# An antibody Fv against a Caballeronia glutamine amidotransferase-related protein

Target, a glutamine amidotransferase-related protein from Caballeronia (residues unprefixed): MPGGADMTRVAGQIEAARFGWLASIPVVGLCLGMQSMATAIARLALKSEEIGIKEAKPDARVASFEPIHVGKDGVLLHRSGLRPISLVPGSRIAAMLGAQASILCNHRYRLSPALEAPLATLGVTVSAHDETGSIADAIEADKHPFFAGMQGHPELSSRDGAPHPLLIAFLDAAAHRS

Starting Fv (heavy chain H:, light chain L:, each numbered sequentially): VH: QVQLVQSGAEVKKPGSSVKVSCKASGGSFGISIVSWVRQAPGQGLEWMGWILPIFGHPNYAQKFQGRVIITADESSNTAYMELNSLKSEDTAVYYCAKEEEIYDDSVGYYYYTVLNIWGQGTMVTVSS VL: DIVLTQTPLSLPVSLGDQASISCRSSQSLQKGNNVYSLHWYLQKPGQSPKLLIYKASNRASGVPDRFSGSGSGTDFTLKISRVEAEDLGVYFCSQNYNPLPVTFGAGTKLELK

A model of the two together, with the target as the first chain:
């Protein structure tokens, strides 16, 4: 699923992630794509359509993603640029990315920590964090053919003609689906 | 500054049920997990289950599956734990505990939730 | 379920002593580079548990700097550099790796000789 700042597409991305989860169809999400995937799983786990991404739906009853930090002047922290991430050892994301992992960030919101447990009840875990452990940077599923997302854009290694390992893994899963 | 205030001590007979309340005071539960943890006399802490009060969907530790019912009433800021078919080994202090963000001023934006707010505990005694 | 094993179960001390308490996990609690889902609580007699250390090494608000946590992977240590009377009680480690279920160590009673 694509990432980016187009908030008008978020409802469709949430529905696509829900469908891919329920139909056991491979799903990949970057940035808002990962946020949409996490929101879809939280809605399933908590049986509530009232969970939304506040940045895209300010009137959502319950926010799936909350500000990373509100500064002393009231300005939201903007996490931007290439950032190293801490990978959970033994995770699928760690196996794909190896010992060196970074994401290109452009976001002000993080997964609400209270939603990690609901996600886990459906087998969706946070598999990468920022260097402090406070921001979820990746999610993945154990029992789904492929359900994985990252908070930031892949590195620009695609300029060398080699797709990011996450995208390669997604394509392999999609090819084996049939 | 949310505080958790629990209902008072109870004495129960084997085979009966107990329902302990846990009210948020000085605020609401918000979007936070509330857990129930018990401690038998002279024993350690045993996690029983959790609920997100805003949604009312609990999850239970395997040991208590079928005997415990955890509920919440968002309008009253109160969570409940009911334990059925009581036995003498259920004699314990029952705690509710809430996750809360912990701020780290040294990095300026560091947040982490953990069971940081605990109720005062409710003694439940099961005896003939 | 993840089992936490604390040693010792009882730790007699004199005031001013250094104290060290171990918690060993049945599996790695590492969530990332220097990110560990292991926490420490103090329970004084007749009181609820109170958080001391989160993520293995971070002091909770209001916790004196004589308390420190360290460790990685499966082995974690809580140290008290100079024991004071207010430090007496039972210390528990806890983990929330999956993040549920939460499990606790059996506790270490810090008591006067």
């Amino acid at each position: 699923m694509p990432g980016g700042a187009d908030m008008t597409r978020v409802a469709g991305q949430i529905e696509a992630a829900r469908f891919g989860w329920l139909a056991s169809i491979p799903v990949v999400g970057l940035c808002l794509g990962m946020q949409s995937m996490a929101t879809a799983i939280a809605r399933l786990a908590l049986k509530s359509e009232e969970i939304g991404i506040k940045e895209a739906k300010p009137d959502a009853r319950v926010a799936s993603f909350e500000p990373i930090h509100v500064g002393k002047d009231g300005v939201l922290l903007h996490r931007s640029g290439l950032r190293p991430i801490s990978l959970v050892p033994g995770s699928r994301i760690a196996a794909m990315l190896g010992a060196q992992a970074s994401i290109l960030c452009n976001h002000r919101y993080r997964l609400s920590p209270a939603l990690e447990a609901p996600l886990a009840t459906l087998g969706v875990t946070v598999s990468a964090h920022d260097e402090t452990g406070s921001i979820a940077d990746a999610i993945e599923a154990d029992k789904h053919p492929f359900f994985a997302g990252m908070q930031g854009h892949p590195e620009l290694s695609s300029r060398d003609g080699a797709p990011h390992p996450l995208l390669i893994a997604f394509l392999d899963a999609a090819a084996h689906r049939s | 500054q949310v505080q958790l205030v629990q209902s008072g001590a109870e004495v129960k007979k084997p085979g009966s049920s107990v329902k302990v309340s846990c009210k948020a005071s000085g605020g609401s539960f918000g979007i936070s997990i509330v857990s129930w943890v018990r401690q038998a006399p002279g024993q350690g802490l045993e996690w029983m289950g959790w609920i997100l009060p805003i949604f009312g969907h609990p999850n239970y530790a395997q040991k208590f599956q079928g005997r415990v019912i955890i509920t919440a009433d968002e309008s009253s800021n109160t969570a409940y734990m009911e334990l059925n078919s009581l036995k003498s080994e259920d004699t314990a202090v029952y705690y509710c505990a809430k996750e809360e963000e912990i701020y780290d001023d040294s990095v300026g934006y560091y947040y982490y939730t953990v069971l940081n707010i605990w109720g005062q505990g409710t003694m439940v005694t099961v005896s003939s | 379920d993840i089992v936490l094993t604390q040693t010792p179960l009882s730790l007699p001390v004199s005031l001013g002593d250094q104290a060290s308490i171990s918690c060993r996990s049945s599996q790695s609690l590492q969530k990332g580079n220097n990110v560990y889902s292991l926490h420490w609580y103090l329970q004084k007699p007749g009181q609820s548990p109170k958080l001391l250390i989160y993520k293995a090494s971070n002091r909770a608000s209001g916790v004196p700097d004589r308390f420190s946590g360290s460790g990685s992977g499966t082995d974690f240590t809580l140290k008290i550099s100079r024991v004071e009377a207010e430090d007496l009680g039972v210390y528990f480690c806890s983990q929330n790796y999956n993040p549920l279920p939460v499990t606790f160590g059996a506790g270490t009673k810090l008591e006067l000789k």

All structures and binding effects here are model predictions, and experiments might show otherwise.

## The heavy-chain loops

The first mutant, H:Y110->G + H:Y111->P in CDR-H3, was predicted to bind about as tightly as the starting design. H:Y110 had rested against T132 and S134, while H:Y111 had hydrogen-bonded to H69 and lain against R110. Their replacements made backbone hydrogen bonds, glycine to I68 and proline to R110, but the salt bridge between H:E101 and R110 disappeared. Gains and losses may have cancelled, and the starting design remained the current lead.

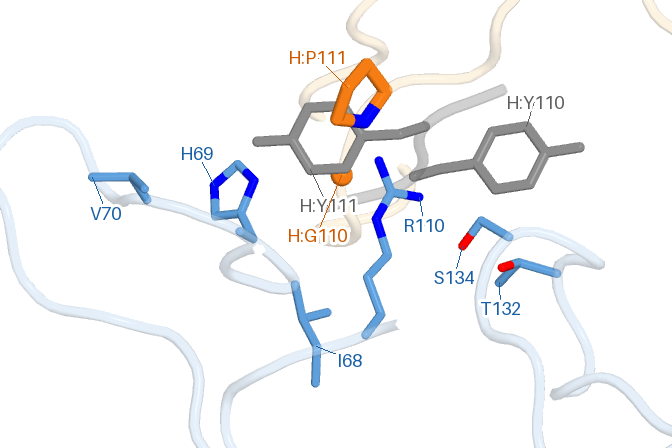
H:Y110->G + H:Y111->P near target I68, H69, R110, T132 and S134, with old side chains gray, new ones orange and target residues blue. Throughout, dashed lines are the polar contacts of just the one model drawn; only those that persist from model to model count as bonds in the text.

H:L52->F, in CDR-H2, left predicted binding essentially unchanged and was not kept. Leucine had touched L46, and the larger ring also reached A114, L115 and P118. In CDR-H3, however, H:Y111 lost its hydrogen bond to H69 and H:Y110 left T132, perhaps offsetting the added nonpolar contact.

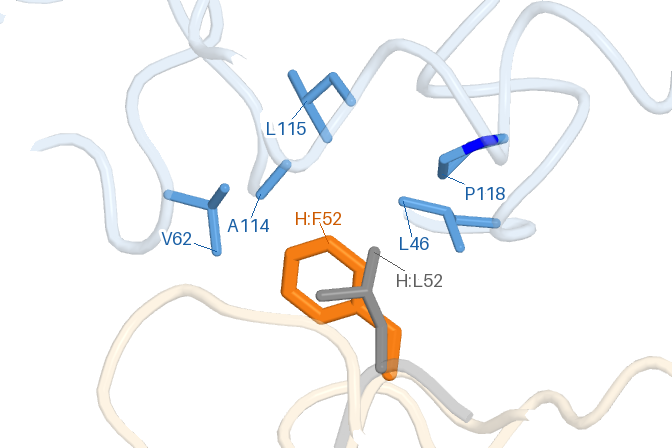
H:L52->F among target L46, A114, L115 and P118.

H:Y109->R also made little difference to predicted binding, so the current lead stood. This CDR-H3 tyrosine had lain against H69 and L77, whereas arginine found no lasting partner. The contacts do not explain why the loss was tolerated.

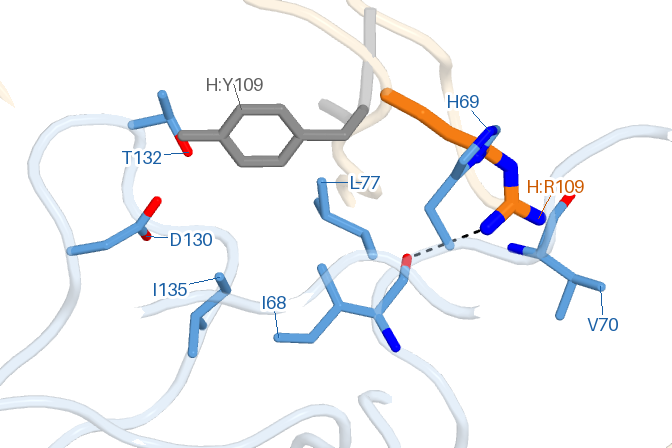
H:Y109->R near target H69, L77 and D130.

## Around the target's D130 to I135 loop

With L:V35->I in CDR-L1, the Fv was predicted to bind more tightly. Valine had touched G133, and isoleucine reached T132 as well. Its extra carbon probably improved the fit against the loop while preserving a branched, nonpolar shape. This mutant became the current lead.

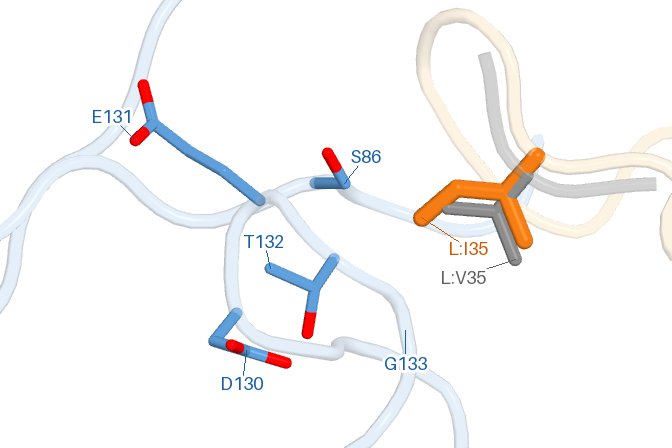
L:V35->I beside target T132 and G133.

H:W50->A + H:Y111->E was far less likely to bind, by the model, and was discarded. The CDR-H2 tryptophan had covered A117, P118 and T121 on a target helix, which alanine could not reach. Glutamate touched S134 but gave up the tyrosine's contacts with H69 and R110. Uncovering the helix plausibly hurt, although the pair did not separate that cost from the glutamate's.

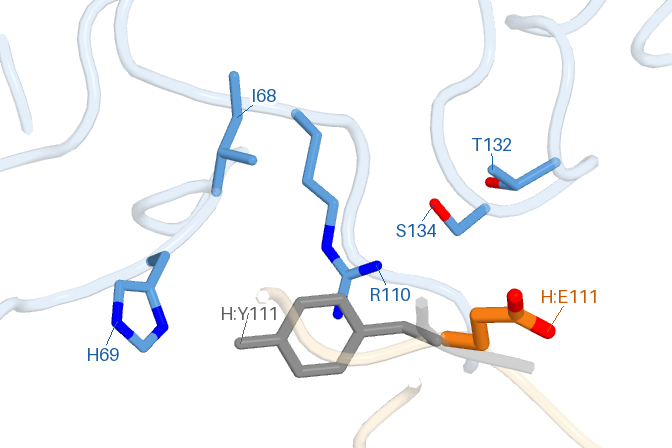
H:Y111->E near target H69, R110 and S134.

Tighter binding was predicted for H:I31->L + H:Y111->I. In CDR-H1, leucine kept the isoleucine's contact with V62 and extended to the nonpolar A114 and L115. In CDR-H3, the new isoleucine traded H69 and R110 for T132 and S134, while H:Y110 gained a backbone hydrogen bond to R110. Either swap could have improved the fit, and both passed into the current lead.

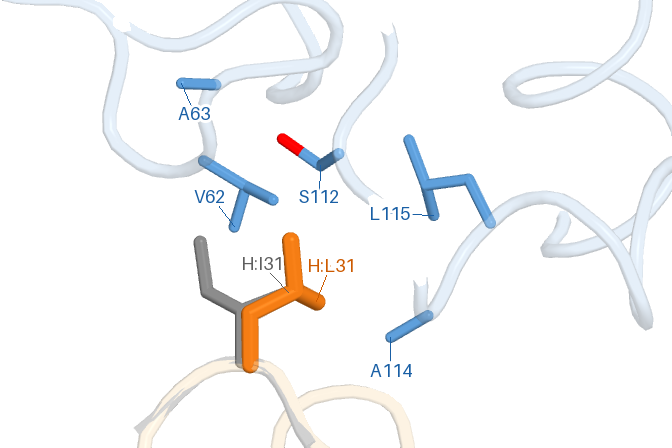
H:I31->L beside target V62, A114 and L115.

The mutant H:Y109->S + L:G32->Q was predicted to bind much more weakly and was dropped. By this stage H:Y109 lay against I68, H69 and I135 and hydrogen-bonded to D130. Serine exchanged all of that for a hydrogen bond and contact with T132. In CDR-L1, where glycine had only grazed the target, glutamine hydrogen-bonded to H129 and the D130 backbone. The ring may have mattered more in this setting than when arginine replaced it, but the glutamine could also have been responsible.

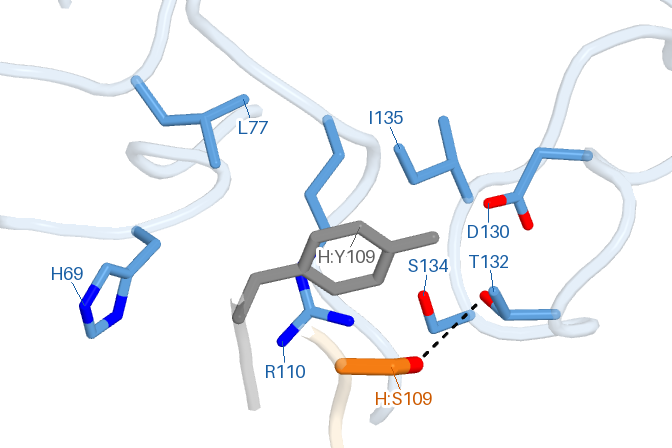
H:Y109->S near target H69, D130, T132 and I135.

H:G108->T + H:I111->P lowered the modelled likelihood of binding, and the current lead was retained. Threonine, like the glycine before it, only brushed the target. Proline again made a backbone hydrogen bond to R110, but lost the isoleucine's contacts with T132 and S134. That loss, or a stiffer CDR-H3, may account for the decline.

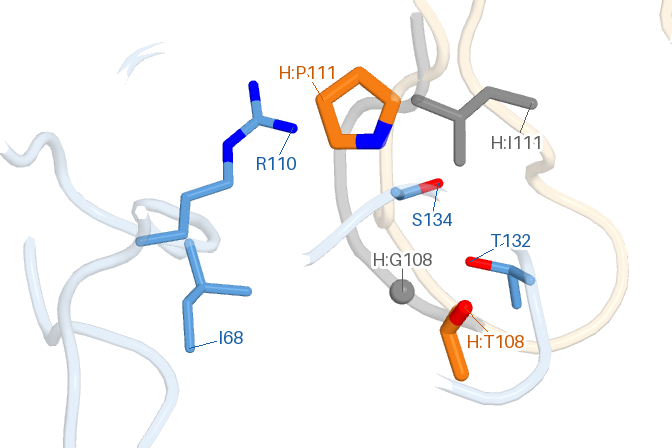
H:G108->T + H:I111->P near target R110, T132 and S134.

## The surface around L46, V62 and P118

For H:I33->Y + H:F55->W, the model predicted far weaker binding, and neither swap was kept. In CDR-H1, tyrosine turned a glancing contact with A114 into packing and a hydrogen bond to its backbone. In CDR-H2, H:F55 had fitted among L46, S48, I51 and V62, but tryptophan held only L46 and turned toward P118. The neighbouring H:W50, H:L52 and H:H57 all lost contacts, suggesting that the added bulk crowded the patch.

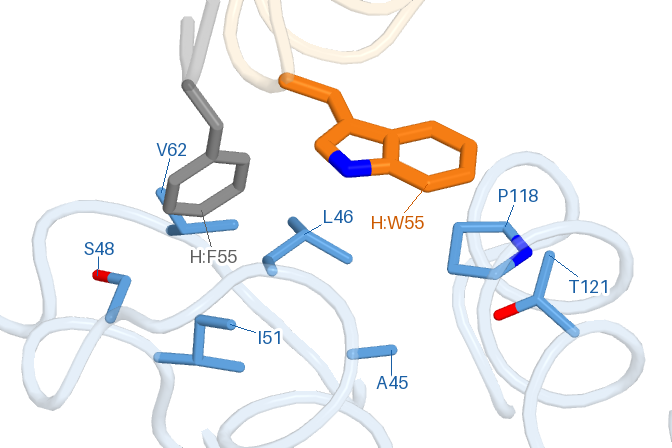
H:F55->W among target L46, I51, V62 and P118.

H:W50->T, tested alone, was predicted to bind more weakly and was set aside. Tryptophan had covered A117 and P118, while threonine, like alanine earlier, made no persistent contact. This isolated the position and suggested that a large ring was needed to reach the helix.

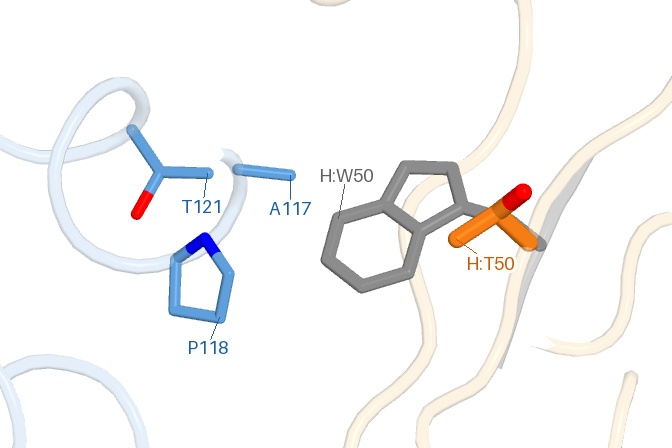
H:W50->T opposite target A117, P118 and T121.

H:I54->D + H:F55->L was about as likely to bind as the current lead, by the model, and did not replace it. Aspartate gave up the isoleucine's contact with V62 and made a backbone hydrogen bond to R61. Leucine retained L46 and V62 but not S48 or I51. The polar gain may have balanced the reduced packing.

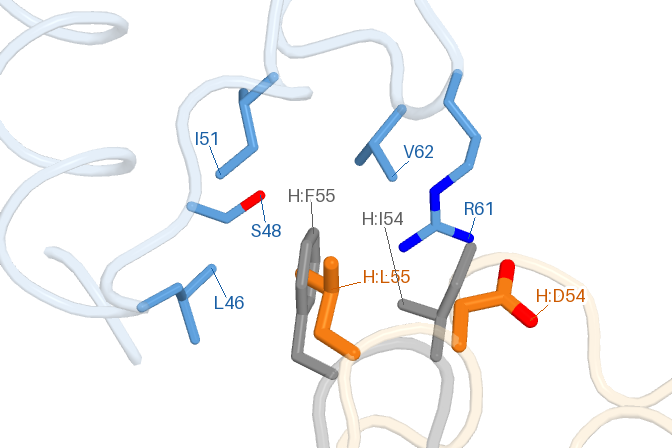
H:I54->D + H:F55->L near target L46, R61 and V62.

The pairing H:F55->L + H:Y112->R was predicted to bind more tightly and became the current lead. This time leucine preserved all the phenylalanine's contacts. In CDR-H3, arginine kept the tyrosine's contact with P113 and added a salt bridge to E116, along with packing and a backbone hydrogen bond to S134. Nearby in CDR-H2, H:H57 shifted its hydrogen bond from the backbone of L46 to that of A45. The new charge pair is an appealing explanation, though neither swap was tested alone.

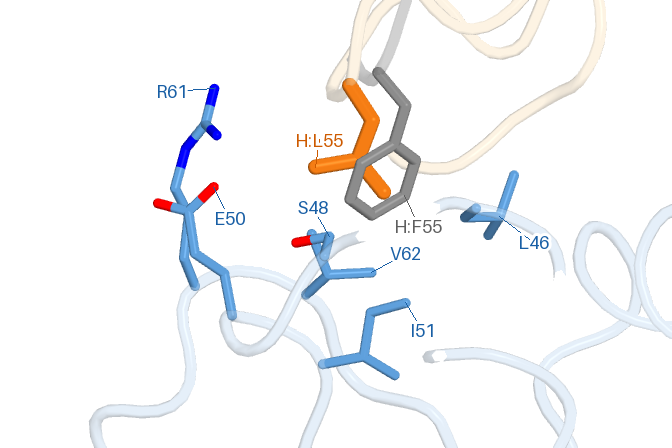
H:F55->L among target L46, S48, I51 and V62.

## The edges of the interface

H:Y109->L + L:K31->G made binding much less likely, by the model, and was rejected. Leucine touched only V70, abandoning I68, H69 and I135, and had no hydroxyl to offer D130. H:Y103 and H:Y110 also left H69. In CDR-L1, lysine had skimmed a stretch including P89, E116 and H129, whereas glycine only grazed V88. A displaced CDR-H3 may have been the cause, but the lysine's loss could have contributed.

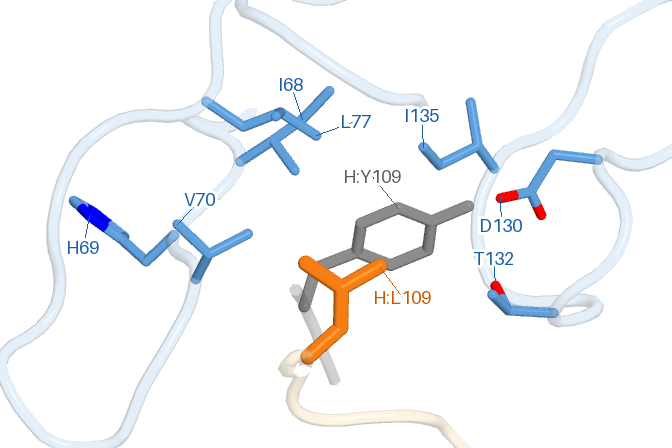
H:Y109->L near target I68, H69, V70, D130 and I135.

H:S32->F + H:H57->K was predicted to bind far more weakly, leaving the current lead in place. In CDR-H1, serine had lightly touched A114; phenylalanine found no stable contact, and H:L31 lost A114 too. Histidine had lain against L46 and hydrogen-bonded to the A45 backbone, while lysine scarcely met L46. Both loops appeared to fit less well, so the loss could not be assigned to either swap.

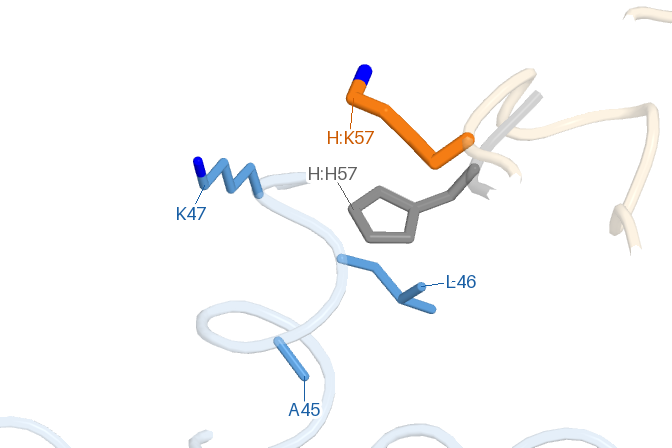
H:H57->K beside target A45, L46 and K47.

## What the target wants from a binder

The best design carried L:V35->I + H:I31->L + H:Y111->I + H:F55->L + H:Y112->R. It was predicted to bind far more tightly than the starting Fv, with a confidently modelled interface.

Final sequence: VH: QVQLVQSGAEVKKPGSSVKVSCKASGGSFGLSIVSWVRQAPGQGLEWMGWILPILGHPNYAQKFQGRVIITADESSNTAYMELNSLKSEDTAVYYCAKEEEIYDDSVGYYIRTVLNIWGQGTMVTVSS VL: DIVLTQTPLSLPVSLGDQASISCRSSQSLQKGNNIYSLHWYLQKPGQSPKLLIYKASNRASGVPDRFSGSGSGTDFTLKISRVEAEDLGVYFCSQNYNPLPVTFGAGTKLELK

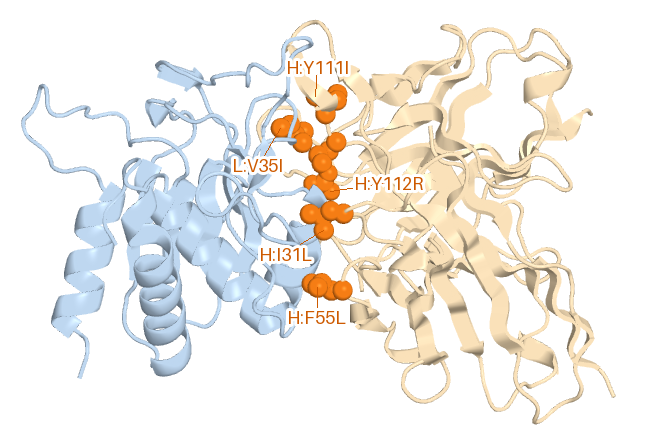
The whole final complex, with the target pale blue, the binder pale orange and the side chains that differ from the start as orange spheres.

The predictions favored nonpolar cover for L46, V62 and the A114 to P118 helix: a large ring at H:W50 and medium aliphatic side chains at H:L31 and H:L55. Against the T132 to S134 loop they favored branched side chains at L:I35 and H:I111. The best design also placed H:R112 opposite E116, kept the hydrogen bonds of H:Y109 to D130 and H:H57 to the A45 backbone, and retained the salt bridges of H:E74 with R61 and H:E101 with R110. Only the contributions of H:W50 and L:I35 were supported by single swaps.

The predictions argued against shrinking H:W50. More tentatively, because the swaps came in pairs, they disfavored adding bulky rings at heavy positions 32, 33 and 55, putting lysine in place of H:H57, or replacing H:Y109 once it had settled against I68 and D130. New hydrogen bonds did not rescue mutants that gave up established packing.